Side-chain changes in a nanobody modelled against a Planctomycetota methionine–tRNA ligase

The starting design is a 124-residue nanobody that sits against loops and short strands of methionine–tRNA ligase from Planctomycetota, using all three complementarity-determining regions (CDRs). All structures and binding effects described here are computed, not measured. Numbering is sequential along each chain and follows no antibody scheme.

Target: MRTHHETPPFTNQRGPAMSETQITAADAPATQQPAGKPEITFDDFAKIDLRVAKVVHAEPHPNADKLLKLQLDDGSGTPRQICAGIRAQYAPEDLVGKLIVIVANLAPRKLRGEESRGMLLAASDAEKGAEERSVVVISPSADIAPGAIVS

Starting design: QVQLVESGGSLVQPGGSLRLSCAASGRTSDIIFMGWFRQAPGKEREFVAAIDWDDGRTNYADSAKGRFTLSRDNTKNTVYLQMNSLKPDDTAVYYCAAQDGDDWALYEGTAEYWGQGTQVTVSS

Computed backbone of the complex, before any changes:
């Protein structure tokens, strides 16, 4: 008799069997969480440059319906532009003056023709496309200067 | 919303070639990556290749490098996966996937849209 077990969907720790549990866990109830990512080393984390930045200007992205174009004070003395997919959750005026946390050392790229030099961090409580999904930008709990290192 | 339709899956002999297509329709203006995943029987779905919609840069899984080429036709909102030197281990359902928003890489957790899949079978 042939046993084809241990192609089990959970041996890689991130790939559940047929992804059924991830789909059913969209309503993050107190007893169930989305699957975690694989373990990393501290050296992996240390490569990420996390910083506080202040939103000094925000406007809709000219070529993408889900994006906002943000101008940031990152403490460097040179303005930083990022594009962020939070237009459904935030009006531009609600962001101006807000402190946010960014990944500052992503290689720059264009998103629908506009440069993005990093990304902001946001928390969400459901998968993309879920009917009831909150997306909340991550901010320091108290005032702190733009450019502050996050660790 | 975005709809993804794959085509081109077939039965081929080892060493053969096959070209898959994936056409996107609907609200495609926010797409930032399109690409391919595959799922062999009894295995987890795995990343194959993705293309950055803005600049056309591609990224490949190690199993695909050197054998598979991903390209796009912006006028048709279509990506193509050219698969050469096919092996029995490439037998799988191939799924087109896309993501929008501001994510920086396509992986299963960031893919928002999925096609229905197209079967590729490599057998003599």
């Amino acid at each position: 008799m042939r046993t084809h077990h241990e192609t089990p969907p959970f041996t890689n720790q991130r790939g559940p069997a047929m992804s059924e549990t991830q789909i059913t866990a969209a309503d993050a109830p107190a007893t169930q969480q989305p699957a975690g990512k694989p373990e990393i080393t501290f050296d992996d984390f240390a490569k990420i440059d996390l910083r506080v930045a202040k939103v000094v200007h925000a406007e809709p992205h000219p070529n993408a319906d889900k994006l906002l174009k943000l101008q940031l004070d990152d403490g460097s003395g040179t303005p930083r532009q990022i594009c962020a997919g939070i237009r459904a959750q935030y009006a531009p005026e609600d962001l101006v003056g807000k402190l946010i946390v960014i990944v500052a050392n992503l290689a720059p790229r264009k998103l629908r023709g506009e440069e993005s030099r990093g990304m902001l961090l946001a928390a969400s409580d459901a998968e993309k496309g879920a009917e009831e999904r909150s997306v909340v930008v991550i901010s320091p709990s108290a005032d702190i200067a733009p450019g502050a290192i996050v660790s | 919303q975005v709809q993804l339709v794959e085509s081109g899956g077939s039965l081929v002999q080892p060493g053969g070639s096959l070209r898959l297509s994936c056409a996107a329709s609907g609200r495609t203006s926010d797409i930032i990556f399109m690409g391919w995943f595959r799922q062999a029987p009894g295995k987890e779905r795995e990343f194959v290749a993705a293309i950055d919609w803005d600049d056309g840069r591609t990224n490949y899984a190690d199993s695909a490098k050197g054998r598979f080429t991903l390209s796009r036709d912006n006028t048709k909102n279509t990506v193509y996966l050219q698969m050469n030197s096919l092996k029995p281990d490439d037998t799988a359902v191939y799924y087109c996937a896309a993501q929008d928003g501001d994510d920086w890489a396509l992986y299963e957790g960031t893919a928002e849209y999925w096609g229905q899949g197209t079967q590729v079978t490599v057998s003599s």

In CDR1, Arg27 and Asp30 engage the target's Ala64–Lys66 loop, while Ile32 and Phe33 rest on target Leu111 and Arg109. In CDR2, Asp52 pairs with target Arg109 and Asp54 lies along target Lys110–Gly113. CDR3 brings acidic side chains to target Lys66 and Lys128, and sets Trp104 against target Leu106, Arg109 and Met119. Each variant is built from, and compared with, the working design, meaning the best one so far.

1. Carrying p.Ser29Trp in CDR1, the binder forms a predicted interaction that roughly matches that of the starting design. The tryptophan keeps serine's backbone hydrogen bond to target Arg112, lies against target Asn63 and Asp65, and hydrogen-bonds to the latter. However, the binder shifts, costing its Asp30 the contacts with target Lys66 and its Asp103 a backbone bond to target Arg109. Gains and losses appear to cancel, and Ser29 stays.

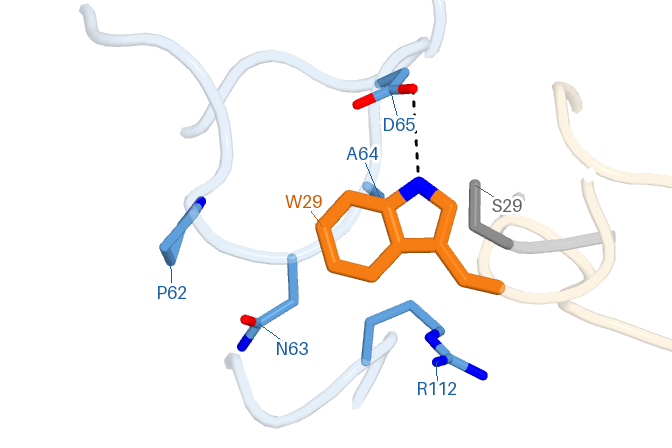
The p.Ser29Trp change near target Asn63, Asp65 and Arg112, with the old side chain gray, the new one orange and target residues blue. Throughout, dashed lines are the polar contacts of just the one model drawn; the text follows the consensus of the predictions, so the two can differ.

2. With p.Ile31Glu in CDR1 and p.Asp100Glu and p.Asp102Phe in CDR3, engagement with the target likely fades. Previously, the backbone of Ile31 bonds to target Arg112, Asp100 forms a salt bridge with target Lys66, and Asp102 sits on target Ala84 and Gly85. The variant has no reliable pose, so its contacts are unknown and no single change can be blamed. None is kept.

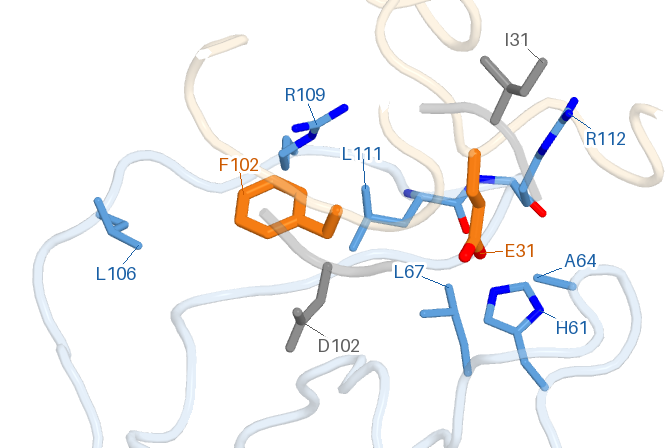
The p.Asp102Phe and p.Ile31Glu changes, laid onto the earlier pose, near target Leu67, Leu106, Leu111 and Arg112.

3. When p.Tyr113Asp is introduced into CDR3, predicted binding holds steady. The tyrosine only grazes target Lys66, and the aspartate, despite its complementary charge, finds no lasting partner. As the pose moves, binder Ile32 gains contact with target Arg112, while binder Asp30, Asp100 and Asp103 lose some of theirs. Tyr113 is retained.

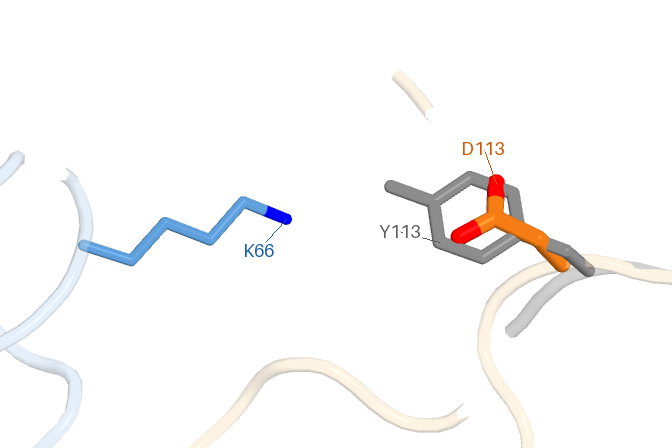
The p.Tyr113Asp change beside target Lys66.

4. With p.Asp103Ala in CDR3, the modelled interaction is stronger than that of the working design. Alanine gives up the salt bridge to target Lys128 but preserves the backbone hydrogen bond to target Arg109. The binder shifts, and its Asp102 no longer packs against target Gly85. These losses do not explain the gain, though one possibility is that a carboxylate in this already acidic loop costs more to desolvate than its salt bridge returns. Ala103 enters the working design.

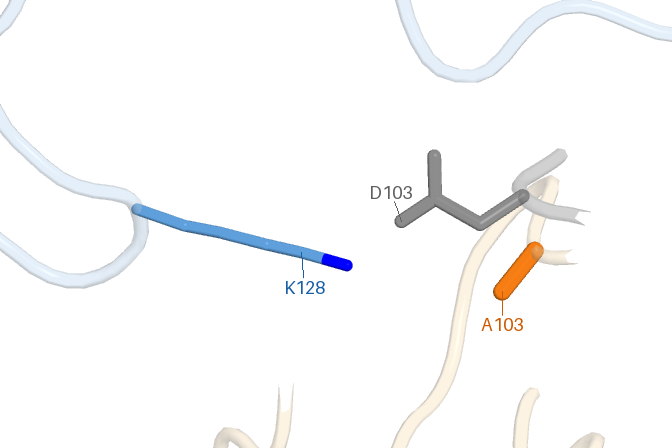
The p.Asp103Ala change beside target Lys128.

5. The variant combining p.Asp102Tyr and p.Gly109Leu in CDR3 likely engages the target less well. Asp102 had rested on target Ala84 and bonded to the backbone of target Gly85, whereas binder Gly109 had no stable contact. No dependable pose emerges. An aromatic ring may be too large at position 102, but replacing a flexible glycine could also disturb the loop. Both changes are dropped.

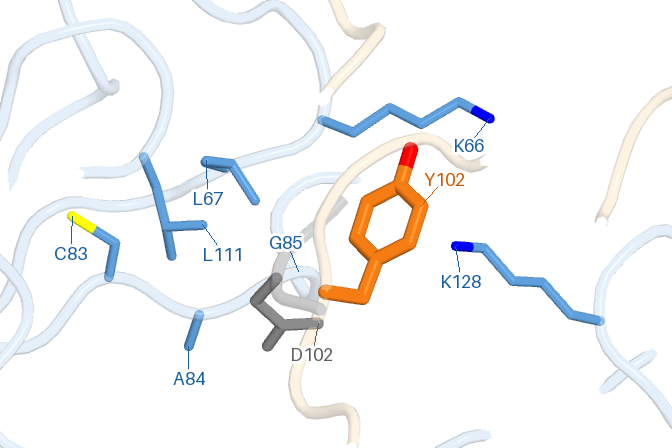
The p.Asp102Tyr change, laid onto the earlier pose, near target Cys83, Ala84, Gly85 and Leu111.

6. When p.Asp30Ser in CDR1 and p.Tyr113Leu in CDR3 are introduced, predicted binding declines. In the working design, Asp30 hydrogen-bonds to the backbone of target Asp65 and Lys66, and Tyr113 now hydrogen-bonds to that same lysine. Serine is shorter and uncharged, and leucine lacks a hydroxyl, so either could loosen the hold on this loop. The variant cannot be placed with confidence and is set aside.

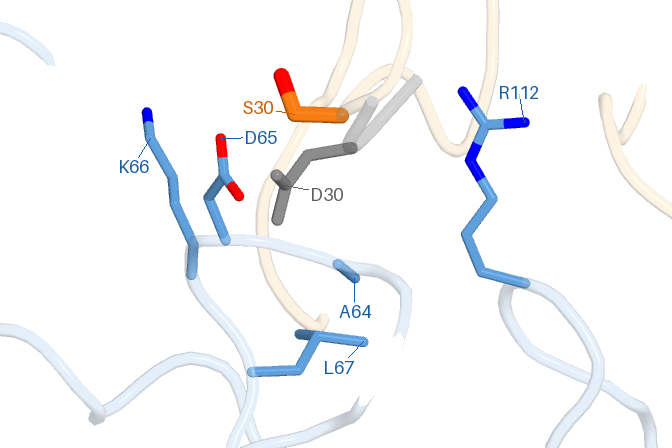
The p.Asp30Ser change near target Ala64, Asp65 and Lys66.

7. Carrying p.Gly101Thr and p.Glu108Asn in CDR3, the binder forms a much weaker predicted interaction, with no well-defined pose. Gly101 had lightly touched target Leu67, Leu111 and Lys128, and Glu108 had no persistent partner. A branched threonine may not fit where glycine does, or the glutamate's charge may matter indirectly. The pair cannot be separated, and neither is adopted.

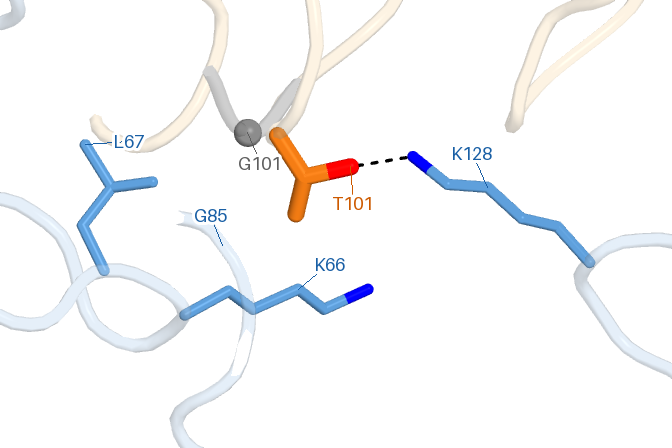
The p.Gly101Thr change near target Lys66, Leu67, Gly85 and Lys128.

8. With p.Asp102Phe and p.Glu108Thr in CDR3, engagement likely fades sharply. Phenylalanine cannot reproduce the aspartate's side-chain bond to target Gly85, and no trustworthy pose shows what it does instead. Every variant with a ring at position 102 has fared worse, which suggests crowding, although each carries other changes. Both large declines so far also remove the binder's Glu108, despite its lack of contacts. The working design stands.

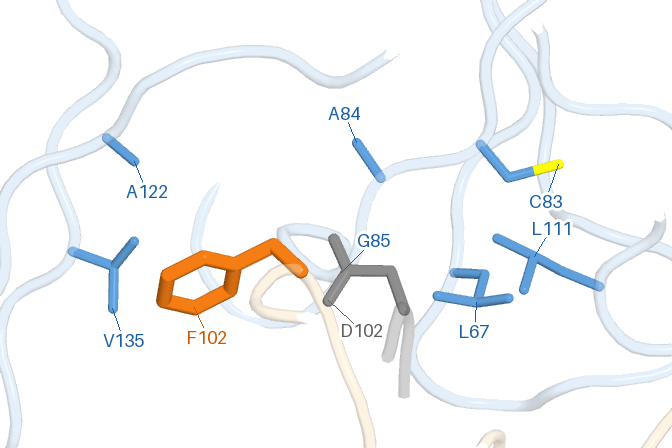
The p.Asp102Phe change near target Leu67, Cys83, Ala84, Gly85 and Leu111.

9. When p.Tyr107Lys is introduced into CDR3, computed binding stays level. The tyrosine has no stable contact, and in the shifted pose the lysine merely brushes target Gln22 and Thr24, outside the main site. Such a glancing approach seems to add little, and the change is not kept.

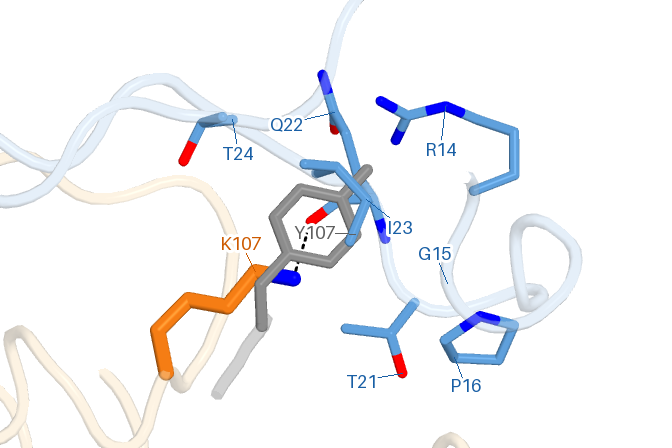
The p.Tyr107Lys change near target Gln22 and Thr24.

10. With p.Tyr107Arg, the predicted interaction is on a par with that of the working design. The pose moves, but arginine, like tyrosine, makes no lasting contact with the target. The position appears to tolerate aromatic and basic side chains alike. Tyr107 remains.

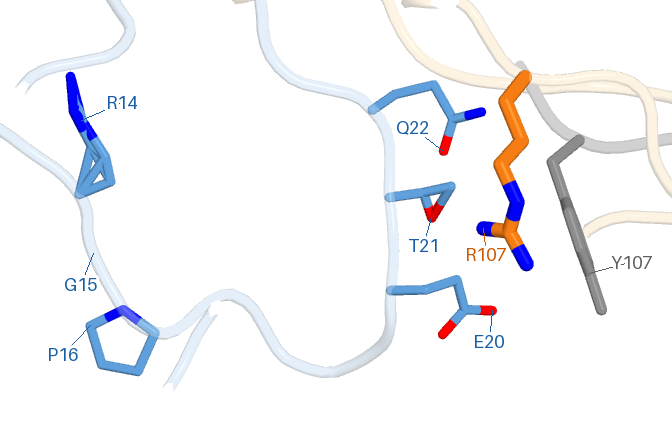
The p.Tyr107Arg change near target Glu20, Thr21 and Gln22.

11. With p.Asp100Glu and p.Gly109Ser in CDR3, engagement likely intensifies. The longer glutamate keeps the packing and salt bridge with target Lys66 but relinquishes the aspartate's contacts with target Lys128. Ser109 just reaches target Glu127, where glycine had no partner. In the adjusted pose, binder Glu112 and Tyr113 lose their bonds to target Lys66. The contacts do not account for the gain, and neither change can be credited alone. Both are carried forward.

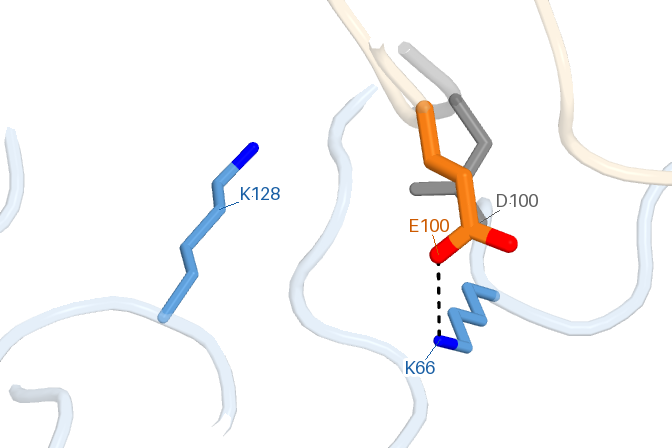
The p.Asp100Glu change near target Lys66 and Lys128.

12. When p.Ile32Gln in CDR1 and p.Ala105Gly and p.Ser109Gly in CDR3 are introduced, predicted binding declines. Gln32 still lies on target Leu111 and adds hydrogen bonds to the backbone of target Lys110 and Arg112, but loses isoleucine's packing on target Arg109. Neither glycine has a stable contact. The binder shifts, its Trp104 meets target Leu111, and the backbone bond to target Arg109 passes from its Ala103 to Trp104. A polar group beside the leucine, or a more flexible CDR3, may outweigh the new bonds. All three changes are discarded.

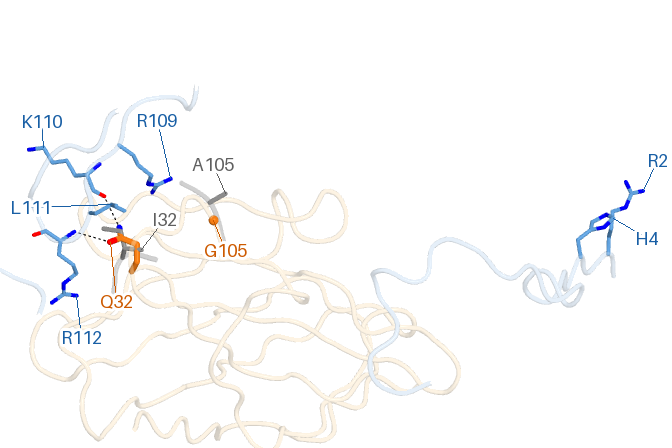
The p.Ile32Gln and p.Ala105Gly changes, with target Arg109, Lys110, Leu111 and Arg112.

13. Carrying p.Ile32Val in CDR1 and p.Ala103Gly in CDR3, the binder forms a modelled interaction comparable to that of the working design. Valine stays on target Leu111 and exchanges contact with target Arg109 for Arg112. Glycine preserves the backbone bond to target Arg109, which needs no side chain. With the shift in pose, binder Glu100 gains a backbone bond to target Lys128 and binder Trp104 leaves target Ser116. The exchange seems even, and the pair is not adopted.

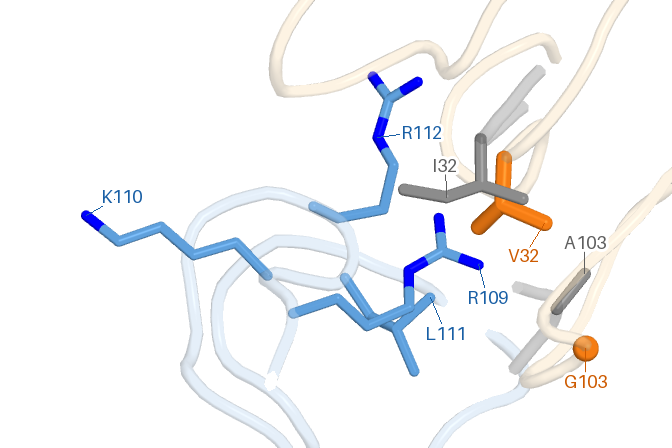
The p.Ile32Val and p.Ala103Gly changes, with target Arg109, Leu111 and Arg112.

14. With p.Asp30Ala alone in CDR1, engagement likely fades markedly, and no confident placement remains. The aspartate had nestled against target Ala64–Lys66 and hydrogen-bonded to the backbone there, which a methyl side chain cannot do. Together with the serine variant, this suggests that the carboxylate anchors CDR1 and outweighs any repulsion from nearby target Asp65. Asp30 is retained.

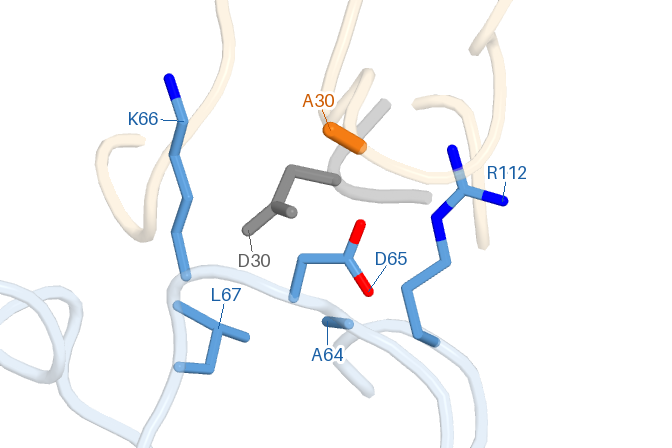
The p.Asp30Ala change near target Ala64, Asp65 and Lys66.

15. When p.Asp102Val is introduced into CDR3, predicted binding improves. Valine forgoes the hydrogen bond to target Gly85, keeps contact with target Ala84 and also packs against target Cys83 and Leu111. The gain comes despite a shift that takes binder Phe33 off target Arg109 and binder Trp104 off target Ser116 and Gly118. This nonpolar patch apparently suits a compact hydrophobic side chain better than a charge, and perhaps better than a ring. Val102 joins the working design.

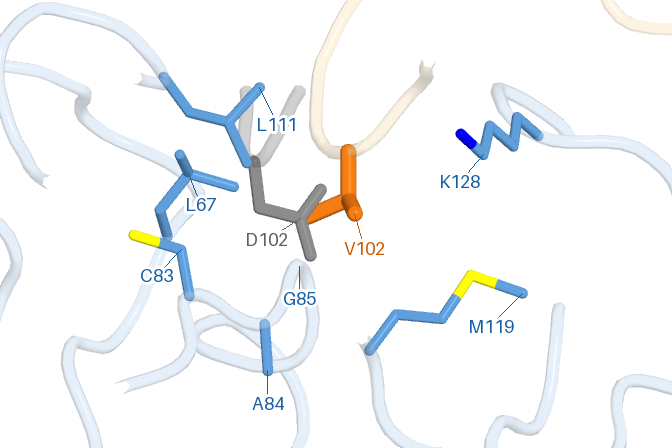
The p.Asp102Val change near target Cys83, Ala84, Gly85 and Leu111.

16. With p.Ile31Lys in CDR1, the predicted interaction is far weaker than that of the working design, and the pose is uncertain. Isoleucine's backbone bond to target Arg112 does not explain this, since lysine could make it too. The earlier variant with glutamate here also fared worse, though alongside other changes. A branched nonpolar side chain may support the shape of CDR1 in a way that neither charged residue does. Ile31 stays.

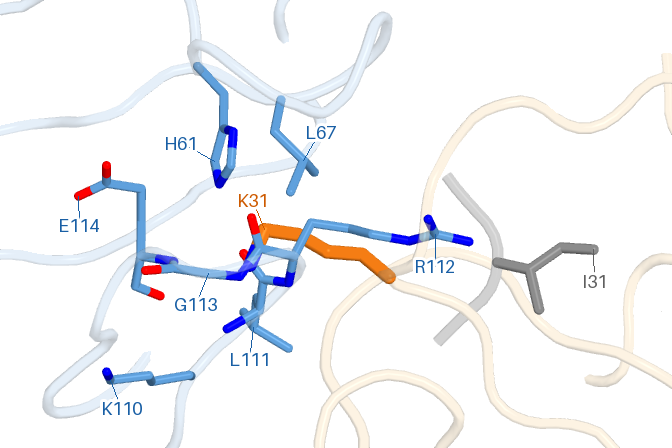
The p.Ile31Lys change, laid onto the earlier pose, near target Leu67, Leu111 and Arg112.

17. With p.Ser29Asn and p.Ile32Val in CDR1 and p.Tyr107Lys in CDR3, engagement likely intensifies. Asn29 bonds to target Asp65 and Arg112 as serine does in the working design. Val32 adds packing on target Arg112 to that on Leu111, and Lys107, like tyrosine, has no stable partner. The pose adjusts, restoring binder Phe33 to target Arg109 and the backbone bond from binder Glu100 to target Lys128. A better overall fit is plausible, but no change is isolated in this background. All three are kept.

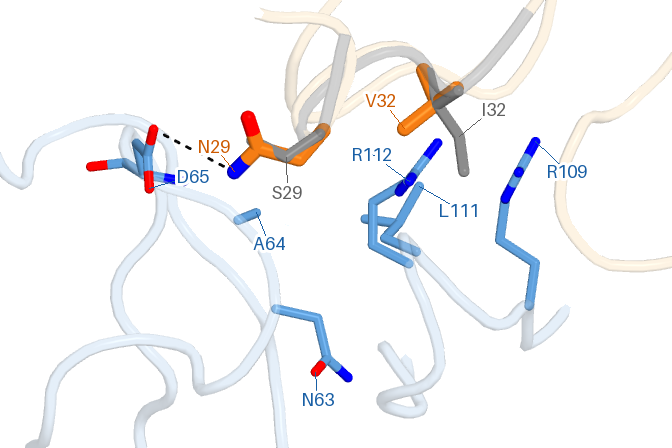
The p.Ser29Asn and p.Ile32Val changes, with the old binder laid onto the new pose, near target Asp65, Leu111 and Arg112.

Variant 17 is the best design overall. It differs from the start by p.Ser29Asn, p.Ile32Val, p.Asp100Glu, p.Asp102Val, p.Asp103Ala, p.Tyr107Lys and p.Gly109Ser. Its interface is modelled with confidence, and its predicted binding is far better than that of the starting design.

Final design: QVQLVESGGSLVQPGGSLRLSCAASGRTNDIVFMGWFRQAPGKEREFVAAIDWDDGRTNYADSAKGRFTLSRDNTKNTVYLQMNSLKPDDTAVYYCAAQEGVAWALKESTAEYWGQGTQVTVSS

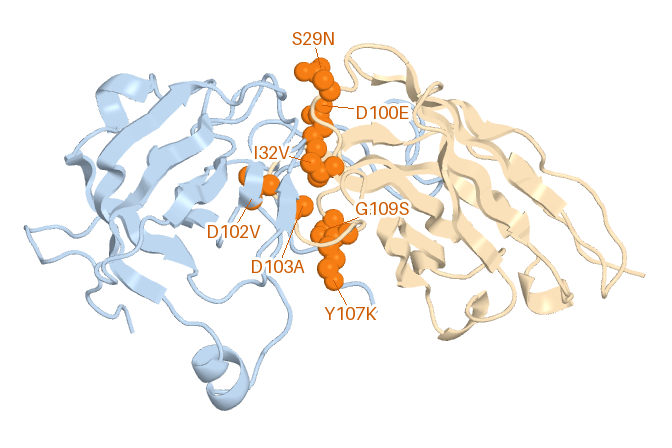
The final complex, with the target pale blue, the binder pale orange and the side chains that differ from the start as orange spheres.

Against this target, the predictions favor a binder that combines well-placed acids with compact nonpolar side chains. The target's Ala64–Lys66 loop is best met by aspartate at binder position 30, supported by a hydrogen-bonding residue at 29 and an acid at 100 facing target Lys66. The nonpolar surface around target Cys83, Ala84 and Leu111 suits valine at binder position 102 and valine or isoleucine at 32. Binder position 103 does well with a small neutral residue whose backbone bonds to target Arg109. The binder's Arg27, Phe33, Asp52, Asp54, Trp104 and Glu112 also carry the final interface, although no variant tests them, while its position 107 is permissive.

The predictions argue most clearly against removing the binder's Asp30 or replacing its Ile31 with a charged residue, particularly lysine. With less certainty, because these changes come only in combination, they also disfavor aromatic rings at binder position 102, glutamine at 32, and replacement of the binder's Gly101 or Glu108.